# Nanobody replacements against a rosid glyoxalase I family protein

The target was a lactoylglutathione lyase/glyoxalase I family protein from rosids.

Target sequence: MAAAEGVSLNHIARESTDVKRLSKFYQEMFGFEEVETPDFGELKIIWLRLPSSSLLIHLIQHSNGELAPSSSIPVKDPSHIRLGHHLCFSISNLHSFHNTLKDKGIETFETTNGNIKRVFFYDPDGNELEVFASIEDSS

Starting nanobody, numbered sequentially along the chain: EVQLVESGGGLVQAGGSLRLSCAASGSVSNIFGMGWYRQAPGKQRVVVASILSTGRTVYSNSVKGRFTISRDNAKNTVYLQMNSLKPEDTAVYYCWLYNFDAKLYWGQGTQVTVSS

Predicted structure:
């Protein structure tokens, strides 16, 4: 009995009520880039790549008018994110990024453990996000 | 390193039929979907039909009911059955393959000409 061999993370998928809006958010906030995708007609798909790590995120639009599955009900209080399913990004400009979130009216919750500050918030579809500085942020 | 080889294009009278084939070779694992675009003279490429690895098919409105896309998984080959052809279907038809690593491959194209 053996674990799988050659394992690598290929992609993360997200359902969205508006894939263009969600794509714009990830491009503006984290520098994701849209990759060329074929036009699948009524199946609305946008794939994003984070250039620094080659991480792929697949955005798939829900069929018109349907609610997200119950397992994706967003929690509006960012203070609950750190115990749930979320994505965490390491960034180098936490202070200025946190100000950008505030300027955009995005509600945040922050914690400090030791000298490490972490900021929690939601994307436009209610997916849970966390950021922290990979090194001490002087900006 | 995926190669796509199209065949089946040609000249046909309006109302006739053609069947296009596109065989994929090389590193053909990890396929998300395959399909067809077409490009008429002086126009941009537009979607025709797609088939996902799940078997789901998607068609543009202009070909629904007339064209059928299918796939032979054993041969990694996708087919486009084109019935009730019209002069406006005249175009170069390009096969494409898209994988889960977001790599998109194109064939060289095959000409379809529908005479009135």
């Amino acid at each position: 009995m053996a674990a799988a061999e050659g394992v690598s993370l290929n992609h993360i998928a997200r359902e969205s009520t508006d894939v263009k809006r969600l794509s714009k958010f990830y491009q503006e906030m984290f520098g994701f880039e849209e990759v060329e995708t074929p036009d699948f007609g009524e199946l609305k798909i946008i794939w994003l790549r984070l250039p620094s790590s080659s991480l792929l995120i697949h955005l798939i639009q829900h069929s018109n008018g349907e609610l997200a599955p119950s397992s994706s009900i967003p929690v509006k209080d960012p203070s609950h994110i750190r115990l749930g399913h979320h994505l965490c990004f390491s960034i180098s400009n936490l202070h200025s990024f946190h100000n950008t979130l505030k300027d955009k009216g995005i509600e945040t919750f922050e914690t400090t453990n030791g000298n490490i500050k972490r900021v929690f918030f939601y994307d436009p579809d209610g997916n849970e996000l966390e950021v922290f500085a990979s090194i001490e942020d002087s900006s | 390193e995926v190669q796509l080889v199209e065949s089946g294009g040609g000249l046909v009278q309006a109302g006739g039929s053609l069947r296009l084939s596109c065989a994929a070779s090389g590193s053909v694992s990890n396929i998300f979907g395959m399909g067809w675009y077409r490009q008429a003279p002086g126009k941009q490429r537009v979607v025709v039909a797609s088939i996902l690895s799940t078997g789901r098919t998607v068609y543009s409105n202009s070909v629904k009911g007339r064209f059928t896309i299918s796939r032979d998984n054993a041969k990694n080959t996708v087919y486009l059955q084109m019935n009730s052809l019209k002069p406006e279907d005249t175009a170069v038809y390009y096969c494409w393959l898209y994988n889960f690593d977001a790599k998109l491959y194109w064939g060289q194209g095959t000409q379809v000409t529908v005479s009135s």

All structures and binding changes described here were predicted by computer, and none was measured experimentally.

## Trial 1

Replacing four binder residues with F32I (CDR1), S50G (CDR2), F100W and L104F (both CDR3) made predicted binding weaker. Neither the variant nor its parent, the starting nanobody, could be placed reliably on the target, so contacts offered no explanation.

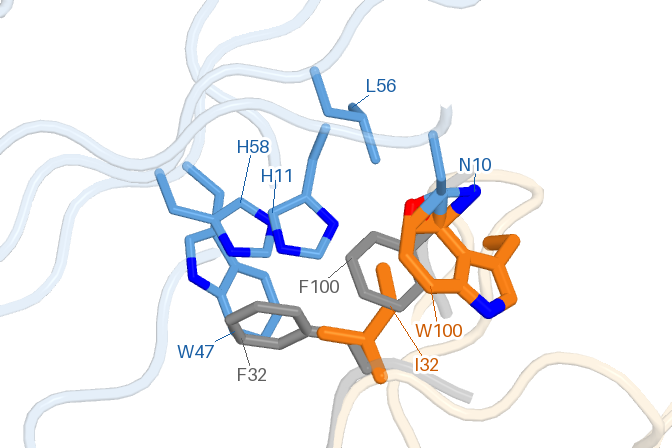
F100W and F32I near target His11, Trp47 and His58, with the old binder overlaid on the new model; old side chains are gray, new ones orange and target residues blue. Here and below, any dashes link polar atoms that lie close in one sampled model; a bond that most other predictions lack is treated as absent in the text.

## Trial 2

The CDR3 pair Y98H and D101Q was disfavored by the calculation. It put a smaller, more polar ring at 98 and removed a negative charge at 101, but the binding mode remained uncertain.

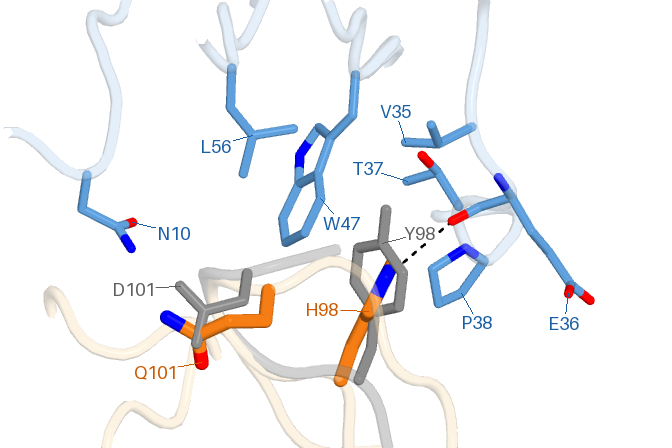
Y98H and D101Q with target Asn10, Thr37, Pro38 and Trp47.

## Trial 3

L52F in CDR2, combined with Y98D, came out behind in the prediction. CDR2 gained an aromatic ring while CDR3 traded one for a carboxylate. With no dependable model of the complex, neither could be singled out.

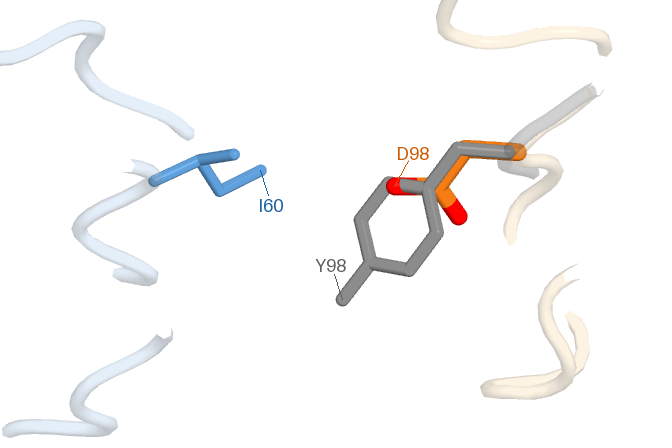
Y98D and target Ile60, with the old binder overlaid on the new model.

## Trial 4

V58I in CDR2 and L104I left predicted binding about the same. Both exchanged one branched hydrocarbon side chain for another, and the nanobody still found no clear site. The parent was retained.

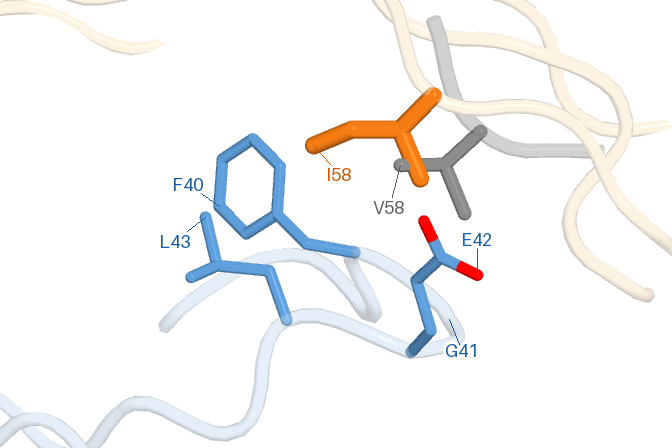
V58I beside target Phe40, Gly41, Glu42 and Leu43.

## Trial 5

With F32I, S50P, F100G and D101A, the modelled interface deteriorated. The set removed two aromatic rings and changed backbone freedom through proline and glycine, but the placement was too uncertain to show what mattered.

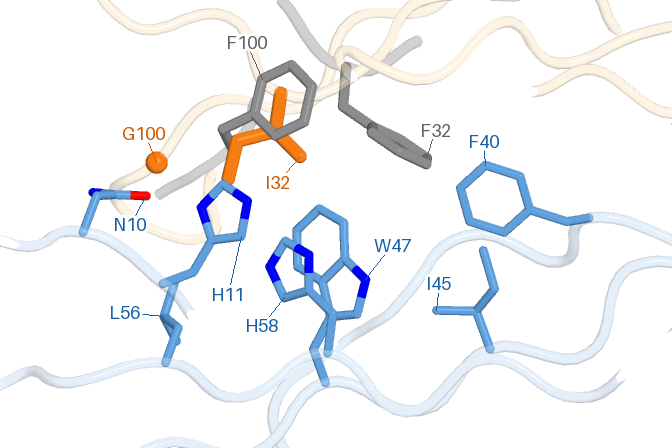
F32I and F100G with target His11, Phe40, Ile45 and Trp47.

## Trial 6

N99K and F100I made no real difference to the prediction. A positive charge next to an aliphatic residue in CDR3 did not settle the nanobody on the target, and neither replacement was kept.

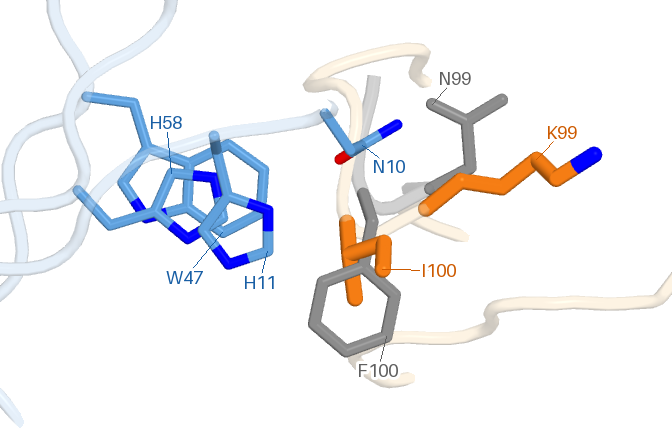
F100I and N99K near target Asn10, His11, Trp47 and His58.

## Trial 7

Together, F32W, S50D, Y98S and L104M were predicted to destabilize the complex. As with histidine and aspartate, serine at 98 belonged to a variant with no trustworthy contacts to interpret. The starting sequence remained the parent.

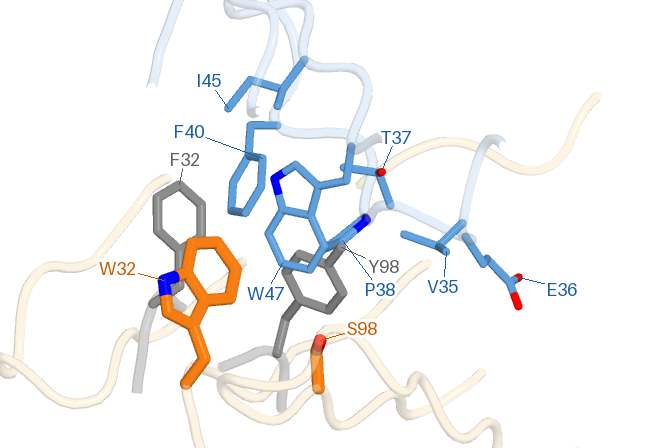
Y98S and F32W with target Thr37, Pro38, Phe40 and Trp47.

## Trial 8

Y98L and F100L made predicted binding far stronger, and this variant became the parent. The complex now had a well-defined arrangement. Binder Leu98 nestled against the target's loop residues Thr37, Pro38 and Phe40 and against Trp47 on a strand. Binder Leu100 only grazed target Asn10, His11 and Leu56.

The surface around position 98 was largely nonpolar, and leucine could plausibly cover it without having to accommodate tyrosine's hydroxyl. Its closer packing suggested that Leu98 contributed more, although the two replacements were never separated.

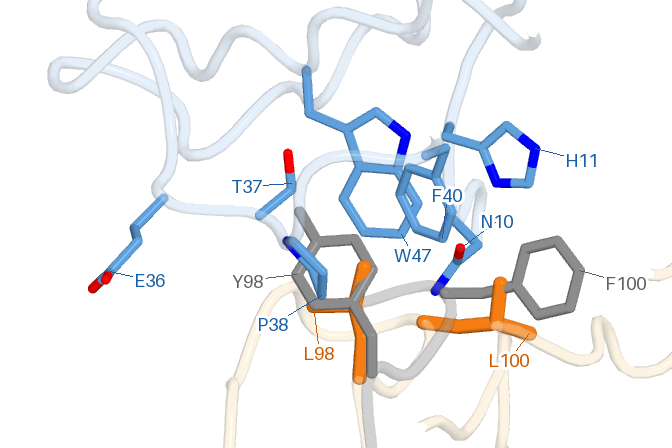
Y98L and F100L with target His11, Thr37, Pro38, Phe40 and Trp47.

## Trial 9

The calculation disfavored R56F in CDR2 together with L100H. Binder Arg56 had rested against target Leu43, whereas phenylalanine hardly reached it. Arginine's long, flexible chain may have suited that spot better than a rigid ring. Binder His100 brushed target Trp47 as well as Asn10, His11 and Leu56, but packed firmly on none of them.

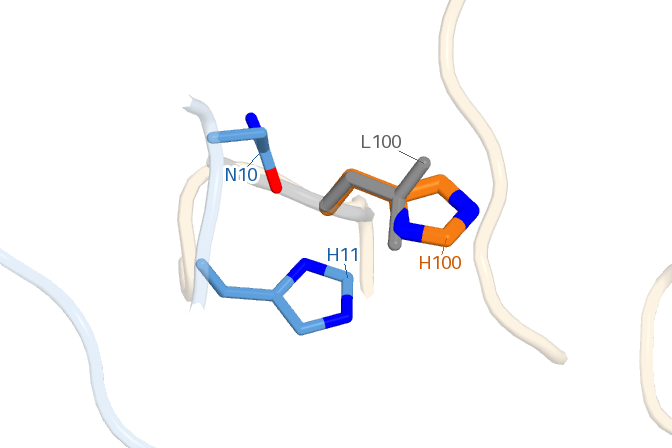
L100H beside target Asn10 and His11.

## Trial 10

Predicted binding was much weaker with L52I and L98S. In the parent, binder Leu52 had leaned on target Phe40, and Leu98 had covered Thr37, Pro38, Phe40 and Trp47. The variant lost its defined binding mode altogether. Serine was the likelier cause, being too short and polar to cover that patch, though isoleucine also changed the shape at 52.

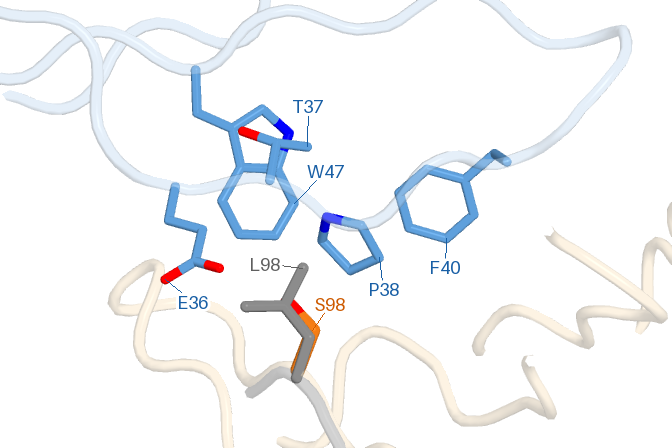
L98S with target Thr37, Pro38, Phe40 and Trp47.

## Trial 11

V58W with L100H came out behind the parent in the prediction. Binder Val58 had skimmed target Phe40, Gly41 and Glu42, and tryptophan packed directly on Phe40. Binder His100 also sat closer to target His11 than leucine had. Closer packing therefore did not explain the result. Histidine at 100 had now appeared in two disfavored variants, each time with another replacement.

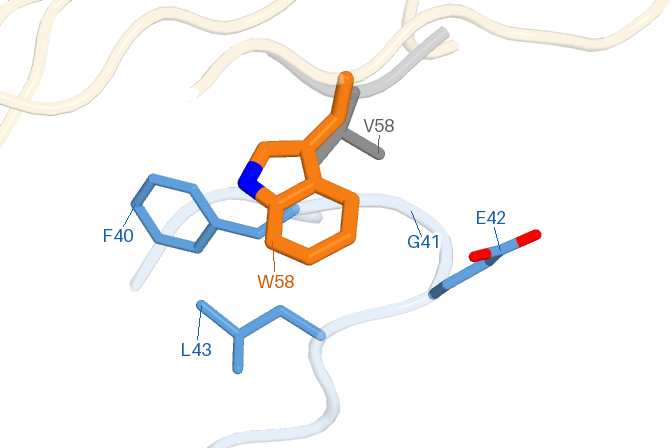
V58W next to target Phe40, Gly41, Glu42 and Leu43.

## Trial 12

The modelled interface deteriorated when V58F, L98F, N99T and L100F were combined. Binder Phe58 lay against target Phe40 and Gly41, and Phe98 kept leucine's partners. Binder Thr99, like asparagine, only brushed target Trp47, while Phe100 spread light contacts as far as target Trp47 and His58.

Elsewhere, binder Ser50 gained a hydrogen bond to the backbone of target Asp39, and binder Leu104 lost its packing on target Thr37. Three added rings may have been awkward to fit together, but the contacts showed no clear culprit.

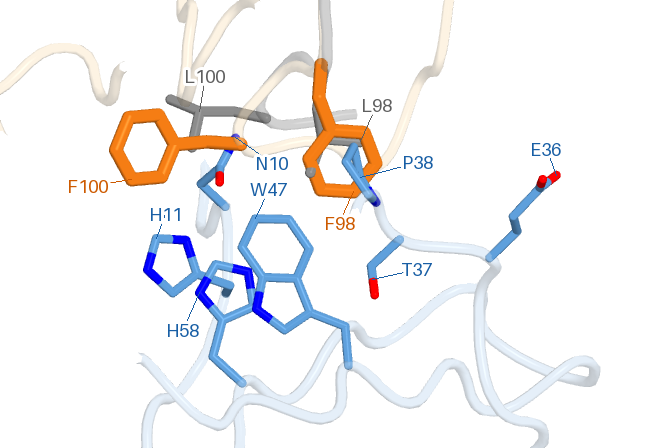
L98F and L100F with target His11, Pro38, Trp47 and His58.

## Trial 13

V58L and L98F left predicted binding essentially unchanged, so the parent stayed. Binder Leu58 turned valine's glancing contact into packing on target Phe40, Glu42 and Leu43. Binder Phe98 held target Thr37, Pro38 and Trp47 but no longer Phe40.

Binder Phe32 picked up target Ile45, while binder Tyr37 and Leu104 lost their packing on target Pro38 and Thr37, respectively. Gains and losses may have cancelled. A purely hydrocarbon ring at 98 was tolerated, at least alongside Leu58.

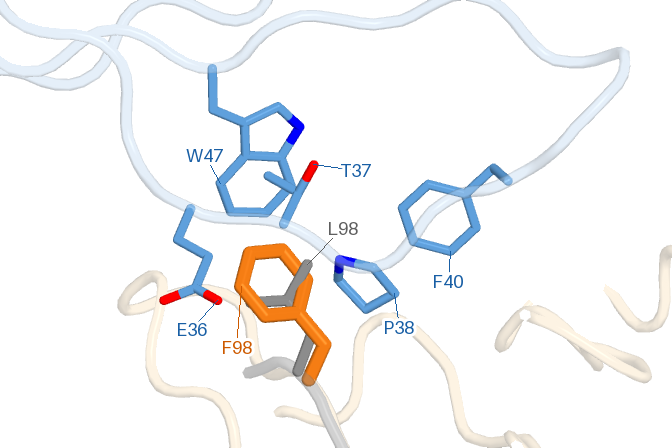
L98F with target Thr37, Pro38, Phe40 and Trp47.

## Trial 14

F32T and L98W were predicted to destabilize the complex severely. Binder Phe32 and Leu98 had both packed on target Phe40 and Trp47, and without them the nanobody could no longer be positioned reliably. Threonine probably offered too little nonpolar surface, tryptophan may have been too bulky, or both.

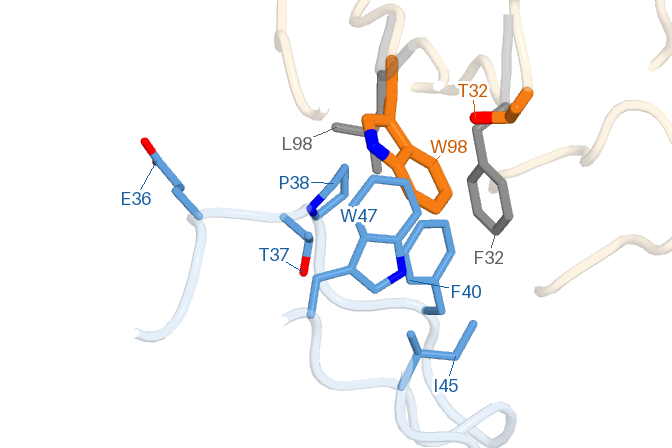
L98W and F32T near target Pro38, Phe40 and Trp47, with the variant overlaid on the earlier design's model.

## Trial 15

With W96M and N99Y in CDR3, the modelled interface improved, giving a new parent. Binder Met96 packed on target Pro38 and Phe40 just as tryptophan had, and Tyr99 touched target Trp47 as lightly as asparagine had.

The differences lay elsewhere. Binder Leu52 reached target Leu43, and binder Leu100 settled against target His11 and formed a hydrogen bond from its backbone to target His58. Binder Leu98 and Leu104 lost their packing on target Thr37, as did binder Val47 on target Asp39. The slimmer, flexible methionine may have let the nanobody reseat itself, but Tyr99 could also have reshaped CDR3.

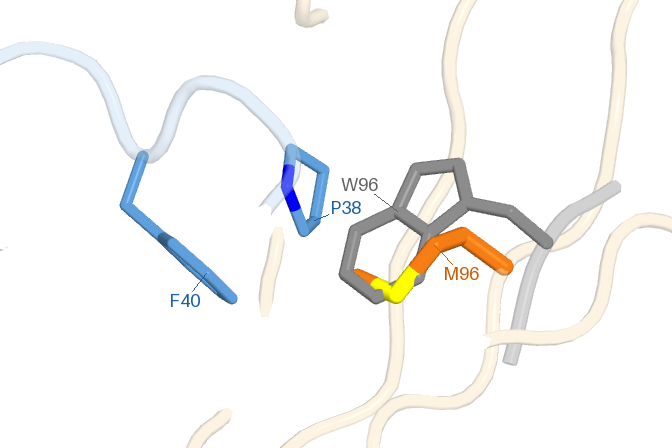
W96M against target Pro38 and Phe40.

## Trial 16

F32V and L100A came out far behind in the prediction, with no dependable binding mode left. Valine removed the binder ring that had covered target Phe40 and Trp47. Alanine removed most of the side chain lying on target His11, although its backbone could in principle still have bonded to target His58. Lost nonpolar bulk was a reasonable explanation, but the cost could not be divided between the two sites.

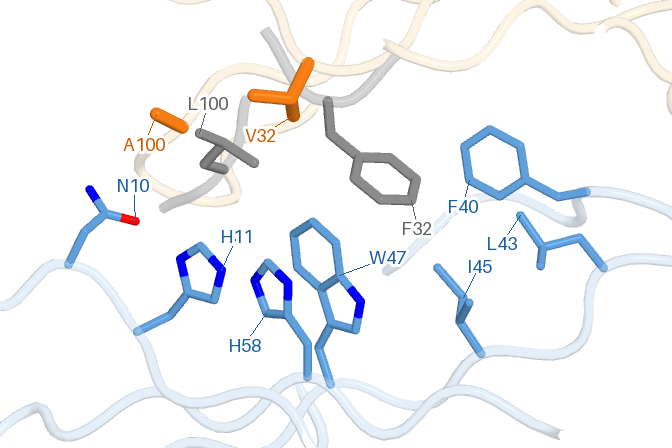
L100A and F32V near target His11, Phe40, Trp47 and His58, with the variant overlaid on the earlier design's model.

## Trial 17

The calculation was about neutral toward S50A, L52I, D101E and L104I, and they were not carried forward. Binder Ala50 kept serine's packing on target Phe40, and Ile52 kept leucine's on Phe40 and Leu43. This tolerance pointed further toward L98S as the main problem in trial 10.

The longer binder Glu101 packed on and hydrogen-bonded to target Asn10 while preserving its backbone bond to target Arg49. Binder Ile104 added target Thr37 to Glu36 and Pro38. These extra contacts brought no net predicted gain.

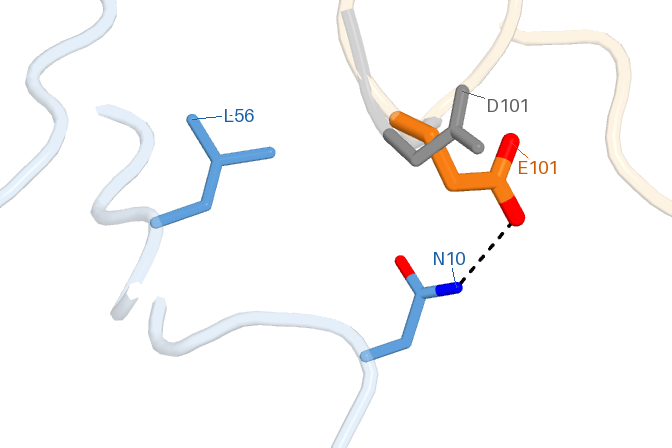
D101E with target Asn10 and Leu56.

## Trial 18

S53D, V58L, D101N and K103E made predicted binding stronger, and all four were kept. Binder Leu58 replaced valine's faint contacts along target Phe40 to Leu43 with firm packing on Leu43, a natural nonpolar partner. Binder Phe32 also reached Leu43, while binder Arg56 let go of it.

Binder Asn101 retained the hydrogen bond to target Arg49, which used the binder's backbone and so needed no acidic side chain. Binder positions 53 and 103 had no persistent target contact before or after. Better coverage of Leu43 may have helped, but V58L had been part of a neutral pair in trial 13, so it could not take the credit alone.

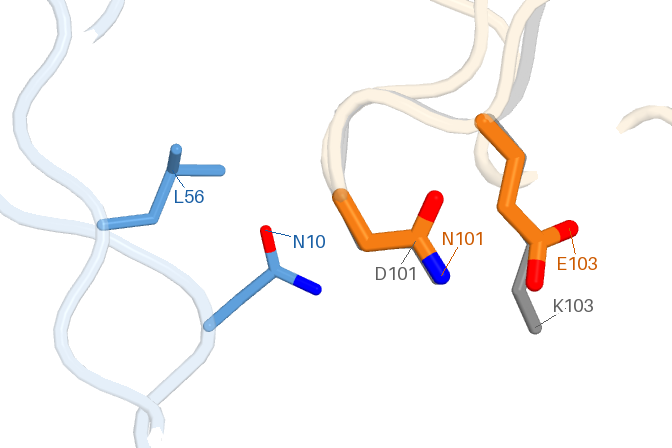
D101N and K103E with target Asn10 and Leu56.

## The resulting design

The variant from trial 18 was the best overall, with a confidently modelled interface and far stronger predicted binding than the start. It carried S53D, V58L, W96M, Y98L, N99Y, F100L, D101N and K103E.

Final sequence: EVQLVESGGGLVQAGGSLRLSCAASGSVSNIFGMGWYRQAPGKQRVVVASILDTGRTLYSNSVKGRFTISRDNAKNTVYLQMNSLKPEDTAVYYCMLLYLNAELYWGQGTQVTVSS

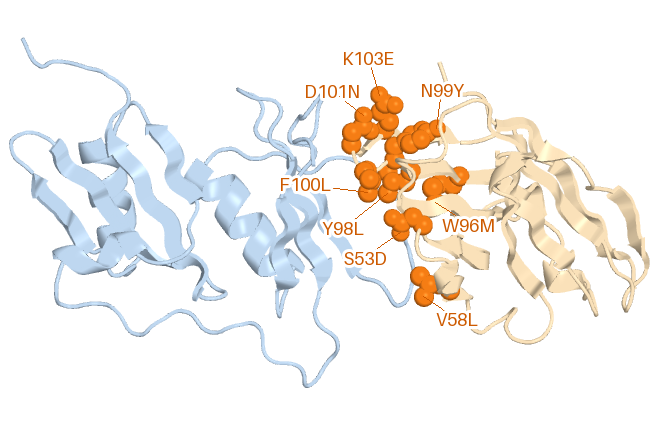
The whole final complex, with the target pale blue, the binder pale orange and side chains that differ from the start as orange spheres.

## What the predictions favored for this target

The predictions favored nonpolar coverage of the target's Pro38, Phe40 and Leu43 loop and nearby Trp47. On the binder, Phe32 and Leu98 shared Phe40 and Trp47, and Met96 bridged Pro38 and Phe40. Binder Ser50 and Leu52 also met Phe40, Leu52 and Leu58 covered Leu43, and Tyr37, Leu104 and Trp106 surrounded Pro38. The preferred pattern was an aromatic ring at 32 with medium-sized, flexible nonpolar side chains at 52, 58, 96, 98 and 100.

At the edges, binder Leu100 lay on target His11, and binder Ala102 on target Trp47 and Leu56. The binder backbone at 100 and 101 hydrogen-bonded to target His58 and Arg49. From the framework, Tyr37 bonded to the backbone of target Asp39, and Lys64 formed a salt bridge with target Glu42.

The calculation disfavored variants with polar residues or tryptophan at binder position 98, smaller side chains at 32, aromatic rings at 56 or 58, and histidine or very small residues at 100. Every trial changed several residues, so these preferences remained inferences, and added contacts did not reliably mean stronger predicted binding.